# Editing a nanobody against an S4 domain protein

The target is an RNA-binding S4 domain-containing protein from Actinomycetota, possibly just one domain of it. The site lies mainly on its strands and neighbouring loops, where hydrophobic side chains mix with charged ones.

Target sequence: MATAGVRIDVWLWSVRVYRTRTVAKDACRSGKVRLDGVPAKPAQKVRAGDVVVARRGQDRLTYRVVQPISKRVGAAAASECFEDLTPAEDLAPSVSSPNVPVAAERLRGEGRPTKRDRRRISKFTGR

Starting nanobody: DVQLVESGGGLVQPGGSLRLSCAASESNISKLNMAWYRQGPGEQRELVAVITSEGKKIYADSVKGRFTISRDNAKNMVYLLMSNLRPEDTAVYYCNRLDSDPWGQGTQVTVSS

The predicted pose of the binder on its target:
Amino acid sequence: MATAGVRIDVWLWSVRVYRTRTVAKDACRSGKVRLDGVPAKPAQKVRAGDVVVARRGQDRLTYRVVQPISKRVGAAAASECFEDLTPAEDLAPSVSSPNVPVAAERLRGEGRPTKRDRRRISKFTGR
Amino acid sequence: DVQLVESGGGLVQPGGSLRLSCAASESNISKLNMAWYRQGPGEQRELVAVITSEGKKIYADSVKGRFTISRDNAKNMVYLLMSNLRPEDTAVYYCNRLDSDPWGQGTQVTVSS
Repeated sequence: MATAGVRIDVWLWSVRVYRTRTVAKDACRSGKVRLDGVPAKPAQKVRAGDVVVARRGQDRLTYRVVQPISKRVGAAAASECFEDLTPAEDLAPSVSSPNVPVAAERLRGEGRPTKRDRRRISKFTGR
Repeated sequence: DVQLVESGGGLVQPGGSLRLSCAASESNISKLNMAWYRQGPGEQRELVAVITSEGKKIYADSVKGRFTISRDNAKNMVYLLMSNLRPEDTAVYYCNRLDSDPWGQGTQVTVSS
């Protein structure tokens, strides 16, 4: 593990969870970001192996830190800096057809969007 | 909300083993990332182990090789098998969904040297 951590707000911005550093800091201040089961302060450090939960809109993302980078990178490089552990149930259901009434939420609580499942299945988990 | 009850703690000698259980009611936990946390005397709560909805297991460095998290989705249960216990493992152990706030009472593990 690296001995120097990176601020959690900077890291979340670096890996593109939040669009700007200000948005990332505000997410921490408003309790949208958790580390060790408790709300994280913006300056709190993360290191490789830490598991971060971050709310972004209706999504609750779960990332394990792989590389605690401090500079924003493109999406492909960002994906190498974390393991995406987000369960499909933590992603908002799709209501993507604008102006089309959403069917009765396809059995509310179904919680199995296949896109997230496919992504998690494709990740190497080597455990 | 998922209602979780931890059990299986107790007093054990160093080098001993315990298996903790986490029983969920009210909601199916099979699609959730579930975790064990612990809080030692005067310490902050810390993440010990995660089992993802797809079965991947992740451990804190301090417990790797000694603890095993598992789940039984048919029984709506999560387990933590603790081996080669050390006095520093003494803590209240909590089971929870990673981002959930209501915490159960936990189960006390005491490793007496």

Residues are numbered sequentially along each chain, without an antibody numbering scheme. All structures and binding effects here are computed, and none has been measured.

The nanobody meets the site with its three binding loops, CDR1, CDR2 and CDR3, and with part of its framework. Each candidate edits the working design, initially the starting nanobody, and replaces it only if predicted to bind better.

## Asp99 to Trp

With tryptophan in place of Asp99 in CDR3, the predicted outcome is a loss of binding. The aspartate rests against target Val53, while the much larger indole also reaches target Lys32, Arg34, Arg55 and Arg60. However, the pose shifts, and framework Leu47 loses its backbone hydrogen bond to target Asp36. That disturbance may cost more than the added surface repays.

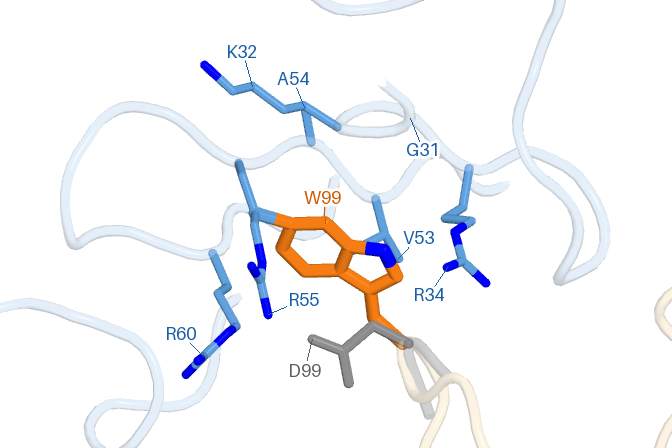
Tryptophan replaces Asp99 near target Arg34, Val53 and Arg60, with the old side chain gray, the new one orange and target residues blue. The close-ups each come from a single predicted structure, whose polar contacts are dashed; only those that persist from model to model count as bonds in the text.

## Lys31 and Lys56 to Glu

Swapped into the working design, glutamates in place of Lys31 (CDR1) and Lys56 (CDR2) greatly impair predicted binding, leaving no reliable pose. The lysines form salt bridges with target Glu89 and Glu83, respectively. Reversing both charges plausibly turns attraction into repulsion, although the two effects cannot be separated.

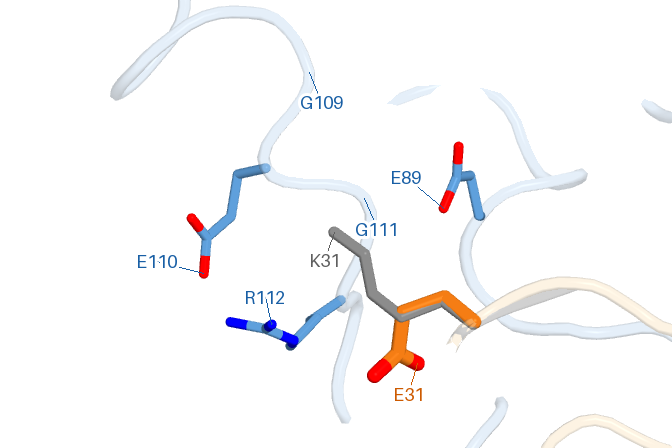
Glutamate replaces Lys31 near target Glu89, overlaid on the earlier pose.

## Arg97 to Tyr and Asp101 to Leu

If CDR3 carries tyrosine in place of Arg97 and leucine in place of Asp101, the target is expected to find it a far looser partner. Arg97 pairs with target Asp90, and Asp101 with target Arg34. Neutral side chains can form neither salt bridge, which may explain why the candidate has no settled position.

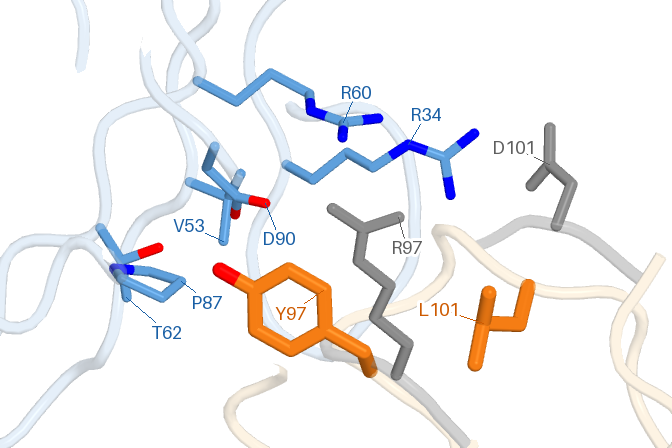
Tyrosine and leucine replace Arg97 and Asp101 near target Arg34, Arg60 and Asp90, overlaid on the earlier pose.

## Asn33 to Val and Lys56 to Thr

With valine in place of Asn33 and threonine in place of Lys56, modelled binding is much weaker, and the pose is uncertain. Asn33, in CDR1, hydrogen-bonds to the backbone of target Leu85 and lies against target Pro87. Valine's side chain cannot make that bond, and threonine cannot form a salt bridge with target Glu83. Either loss could be responsible.

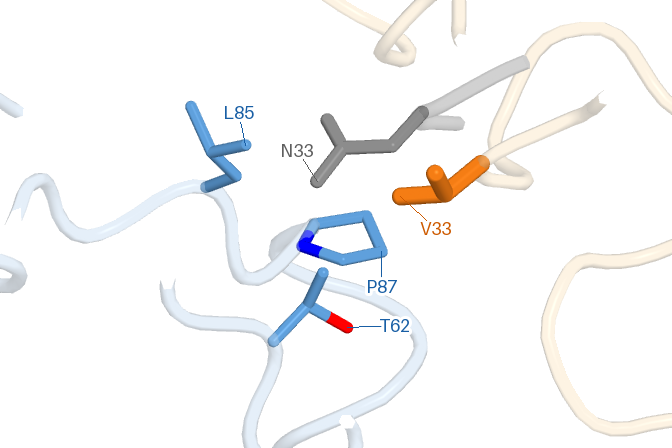
Valine replaces Asn33 near target Thr62, Leu85 and Pro87.

## Ile58 to Glu and Tyr59 to Trp

The candidate with glutamate in place of Ile58 and tryptophan in place of Tyr59, both in CDR2, is predicted to have sharply lower affinity. No dependable pose emerges. Ile58 packs against target Arg64 and Leu85, and a carboxylate may suit the leucine poorly. Tyr59 has no lasting target contact, but an indirect effect of its replacement remains possible.

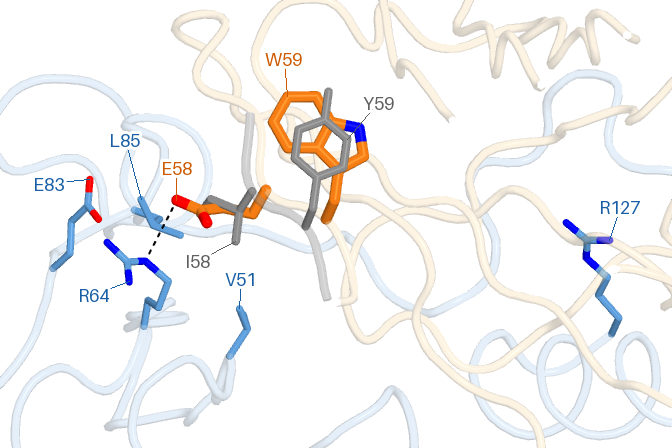
Glutamate and tryptophan replace Ile58 and Tyr59 near target Val51, Arg64 and Leu85.

## Lys56 to Ala

With alanine in place of Lys56, predicted binding weakens. The lysine touches target Leu85 and pairs with target Glu83, whereas alanine makes no steady contact. This single edit suggests that the lysine's interactions outweigh any repulsion from nearby target Arg64.

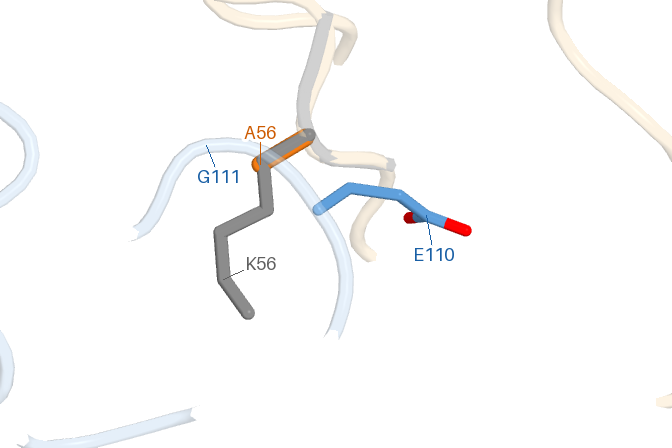
Alanine replaces Lys56, with target Glu110 and Gly111 drawn and the old binder overlaid on the new pose.

## Leu98 to Tyr

The computed outcome of tyrosine in place of Leu98 is a large loss of binding, with no well-defined pose. This CDR3 leucine sits against target Val51 and Val53, a natural match of aliphatic side chains. A longer, rigid ring with a polar tip probably fits there badly.

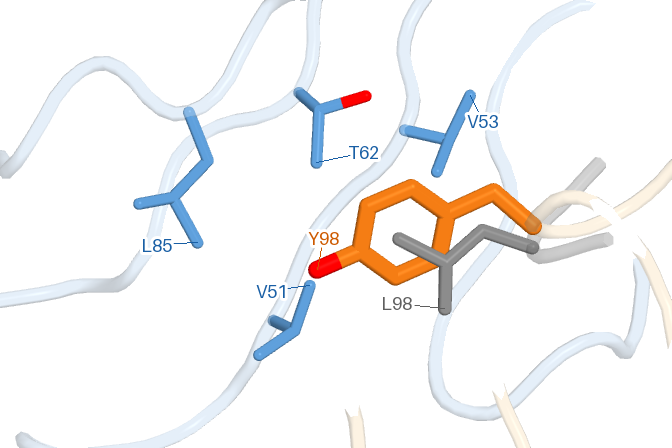
Tyrosine replaces Leu98 near target Val51 and Val53.

## Asn33 to Phe

Introduced alone, phenylalanine in place of Asn33 severely impairs predicted binding, and the nanobody cannot be placed with confidence. The ring cannot supply the hydrogen bond to the backbone of target Leu85, and it may crowd target Pro87. A small polar side chain appears to suit this spot better.

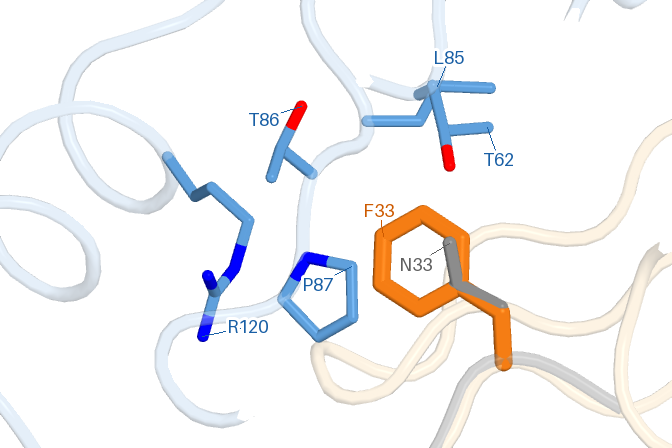
Phenylalanine replaces Asn33 near target Leu85 and Pro87, overlaid on the earlier pose.

## Asn33 and Ile58 to Leu

Given leucines in place of Asn33 and Ile58, the nanobody is predicted to be a far looser partner, without a reliable pose. Leucine is close to asparagine in size but lacks the amide that bonds to target Leu85. This fits the other results at position 33, although altered packing at position 58 could contribute.

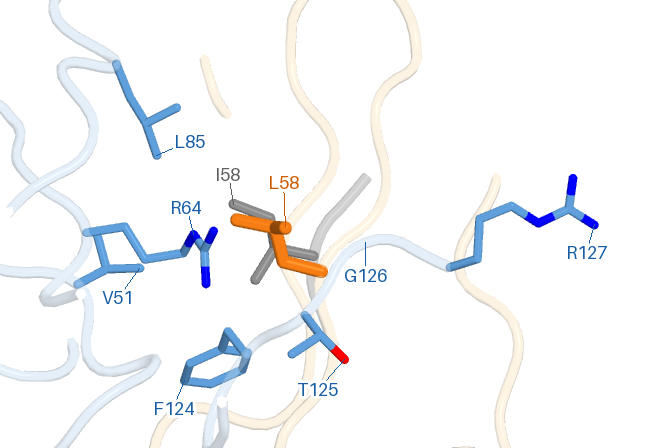
Leucine replaces Ile58 near target Val51, Arg64 and Leu85.

## Thr52 to Tyr and Arg97 to Lys

With tyrosine in place of Thr52 and lysine in place of Arg97, computed binding is far weaker and the pose unresolved. Thr52, in CDR2, touches target Leu85, where a ring may be too bulky. Lysine keeps the charge that pairs with target Asp90 but has less reach. Neither edit can be singled out.

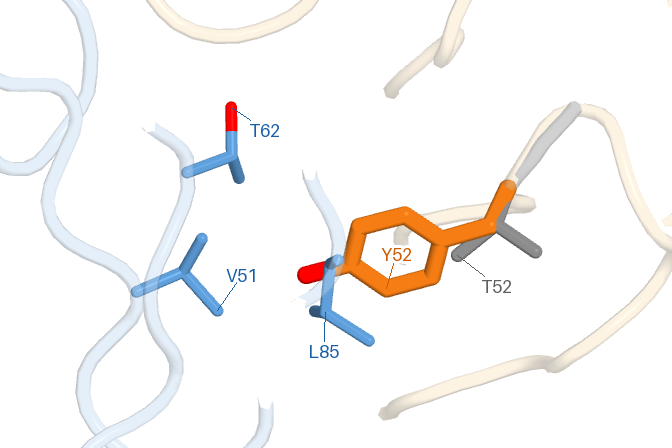
Tyrosine replaces Thr52 near target Val51, Thr62 and Leu85, overlaid on the earlier pose.

## Tyr59 to Gly and Asp99 to Ser

The candidate with glycine in place of Tyr59 and serine in place of Asp99 is modelled as strongly affinity-lowering, with no trustworthy pose. Of the two original residues, only Asp99 steadily touches the target, at Val53. The contacts explain little, though glycine could loosen CDR2 and serine removes a negative charge near target arginines.

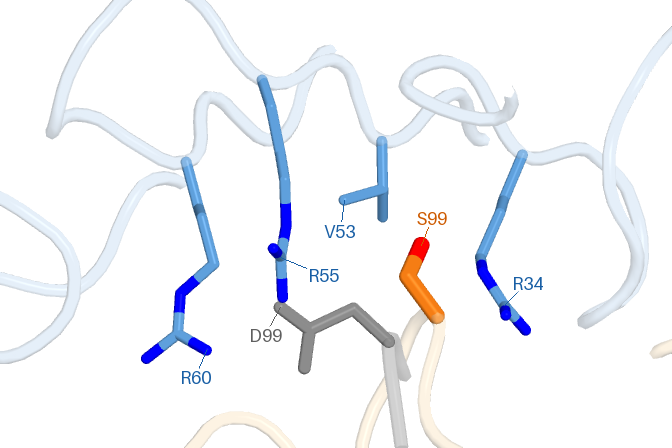
Serine replaces Asp99 near target Arg34, Val53, Arg55 and Arg60, overlaid on the earlier pose.

## Leu32 to Ser and Ile58 to Leu

With serine in place of Leu32 and leucine in place of Ile58, predicted binding holds about steady. In CDR1, serine trades packing against target Glu89 for a hydrogen bond to it. Leu58 still touches target Arg64 but no longer target Leu85, and binder Arg97 loses its salt bridge to target Asp90. Gains and losses may cancel, and the working design remains the starting nanobody.

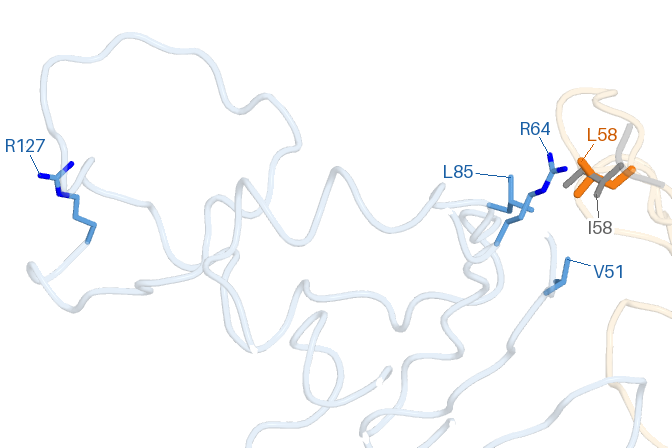
Leucine replaces Ile58 near target Val51, Arg64 and Leu85.

## Ser53 to Thr and Ser100 to Gly

The predicted outcome of threonine in place of Ser53 and glycine in place of Ser100 is improved binding. In CDR2, serine only grazes target Pro87, while threonine, with its extra methyl group, packs against it. In CDR3, Gly100 brushes target Gly37 as well as target Arg34 and may let the loop settle differently. The credit belongs to the pair, and both edits enter the working design.

The surrounding contacts change too. Binder Asp99 now makes a backbone hydrogen bond to target Arg34 and a salt bridge to target Arg60. Meanwhile, binder Thr52 leaves target Leu85, binder Leu98 leaves target Val53, and binder Arg97 parts from target Asp90.

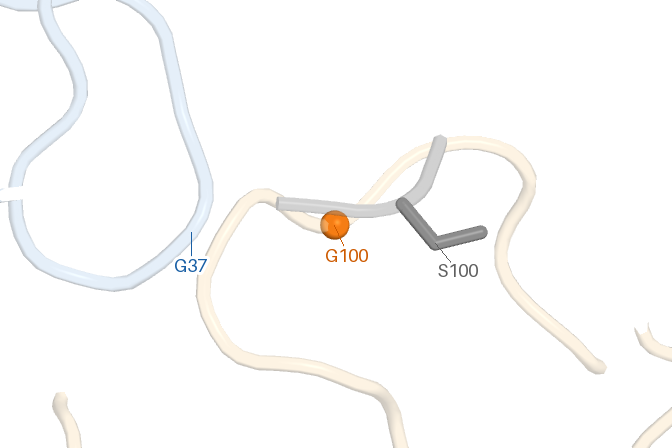
Glycine replaces Ser100 near target Gly37.

## Lys31 to Thr and Asp99 to Ser

Swapped into this working design, threonine in place of Lys31 and serine in place of Asp99 greatly reduce predicted binding and leave the pose in doubt. Threonine may be too short to lie against target Glu89 as lysine does, and serine cannot keep the salt bridge to target Arg60. Their separate costs are unknown.

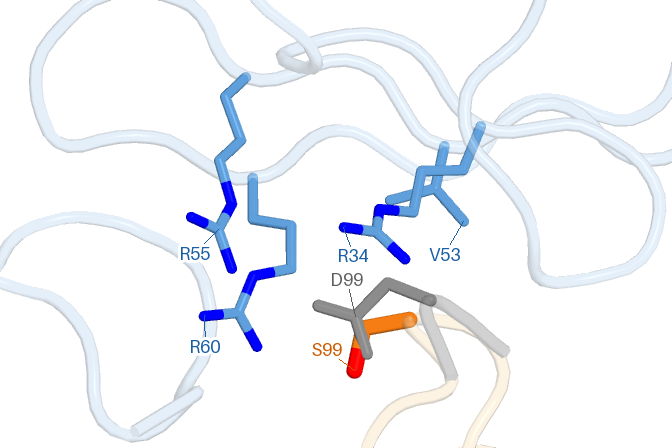
Serine replaces Asp99 near target Arg34, Val53 and Arg60, overlaid on the earlier pose.

## Lys56 to Arg

If arginine is built in place of Lys56, the target is expected to find the nanobody a much looser partner. Both residues pair with target Glu83 and sit near the positive charge of target Arg64, and binder Lys31 even regains a salt bridge to target Glu89. These contacts do not explain the loss, but charge alone appears insufficient at position 56.

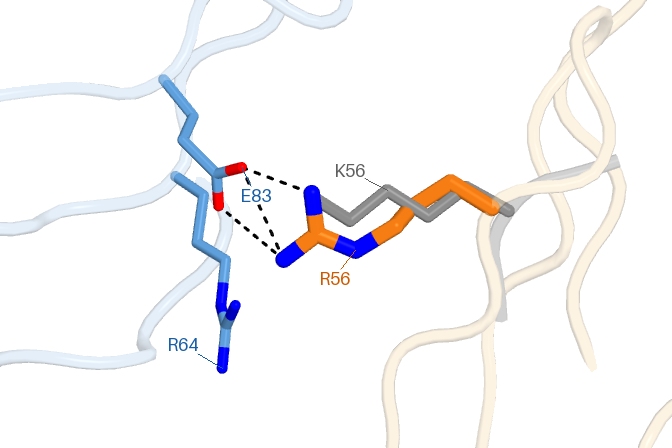
Arginine replaces Lys56 near target Arg64 and Glu83.

## Arg97 to Ile

With isoleucine in place of Arg97, modelled binding is weaker than for the working design. The edit removes a positive charge near target Arg60, but isoleucine makes no steady target contact, and binder Asp99 loses its backbone hydrogen bond to target Arg34. The arginine may therefore help hold CDR3 in shape.

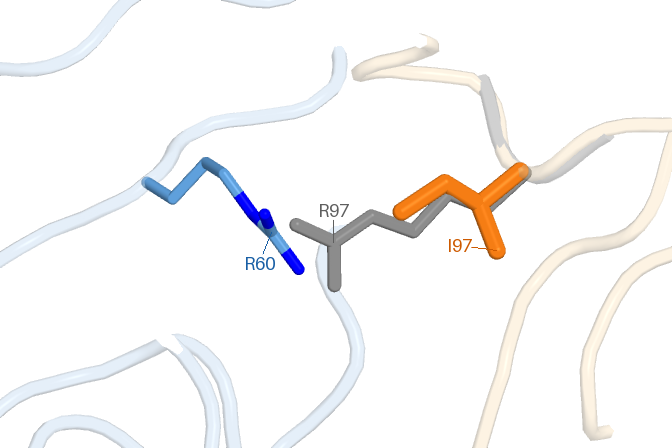
Isoleucine replaces Arg97 near target Arg60, with the old binder overlaid on the new pose.

## Asp99 to Trp alongside Thr53 and Gly100

The candidate with tryptophan in place of Asp99 is now predicted to be affinity-enhancing. It gives up the salt bridge to target Arg60 but keeps the backbone hydrogen bond to target Arg34. The indole spreads across target Lys32, Arg34, Val53, Arg55 and Arg60, and aromatic rings pair well with such long cationic side chains.

The same edit lowers predicted binding in the starting nanobody, where binder Leu47 loses its hydrogen bond to target Asp36. Here that bond survives, suggesting that Thr53 and Gly100, singly or together, help accommodate the ring. Trp99 joins the working design.

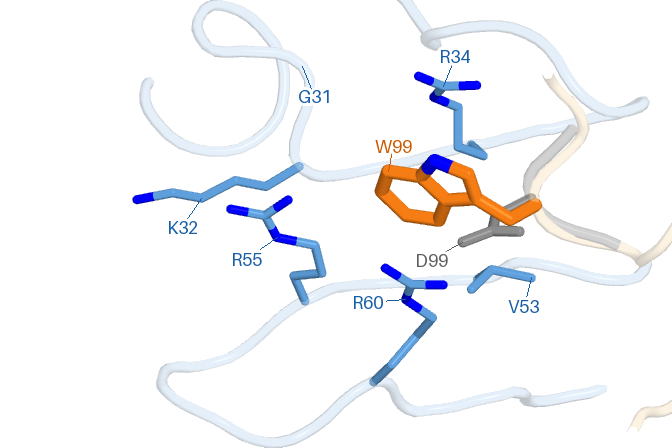
Tryptophan replaces Asp99 among target Lys32, Arg34, Val53, Arg55 and Arg60.

## Leu98 to Ala

With alanine in place of Leu98, predicted binding falls steeply, and no convincing pose remains. A methyl group probably cannot cover target Val51 as leucine does. Since tyrosine also fares badly here, the position seems to need a hydrophobic side chain of intermediate size.

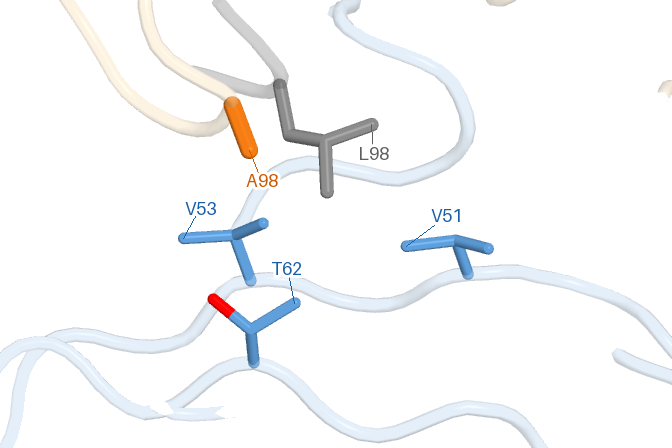
Alanine replaces Leu98 near target Val51, Val53 and Thr62.

## What the target wants from a binder

The best design carries Thr53, Trp99 and Gly100. Its modelled interface is confident, and its predicted binding is far better than that of the starting nanobody.

Final sequence: DVQLVESGGGLVQPGGSLRLSCAASESNISKLNMAWYRQGPGEQRELVAVITTEGKKIYADSVKGRFTISRDNAKNMVYLLMSNLRPEDTAVYYCNRLWGDPWGQGTQVTVSS

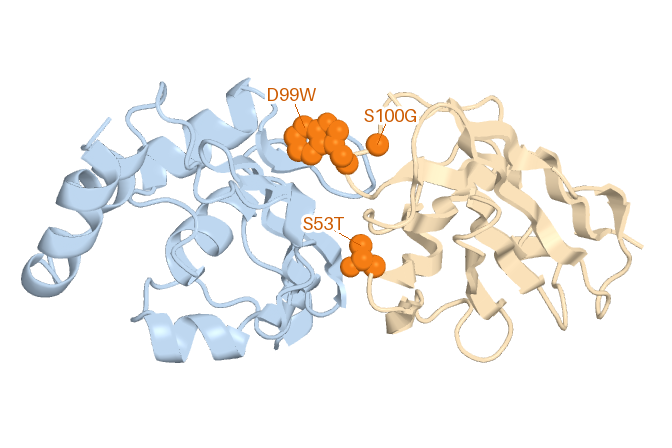
The final complex shows the target in pale blue, the binder in pale orange and the side chains that differ from the start as orange spheres.

The predictions favor a binder with aliphatic side chains against the target's hydrophobic patch: Leu98 on target Val51, and Ile58 on target Leu85 and Arg64, where leucine is also tolerated alongside Ser32. They favor the small amide of Asn33 at the backbone of target Leu85, lysine specifically at position 56 opposite target Glu83, and arginine at position 97. Tryptophan at position 99 suits the target's basic cluster when accompanied by Thr53, which rests on target Pro87, and Gly100.

Binder Lys31 against target Glu89 and binder Asp101 paired with target Arg34 also persist, although neither is tested alone. Framework Tyr37, Leu47 and Trp103, never edited, cover the target loop at Asp36 and Gly37.

The predictions disfavor hydrophobic replacements for Asn33, a much larger or smaller residue at position 98, and reversing both lysine charges that face the target's glutamates. They also caution against judging an edit by its contacts alone, since the same tryptophan hurts or helps depending on the rest of the binder.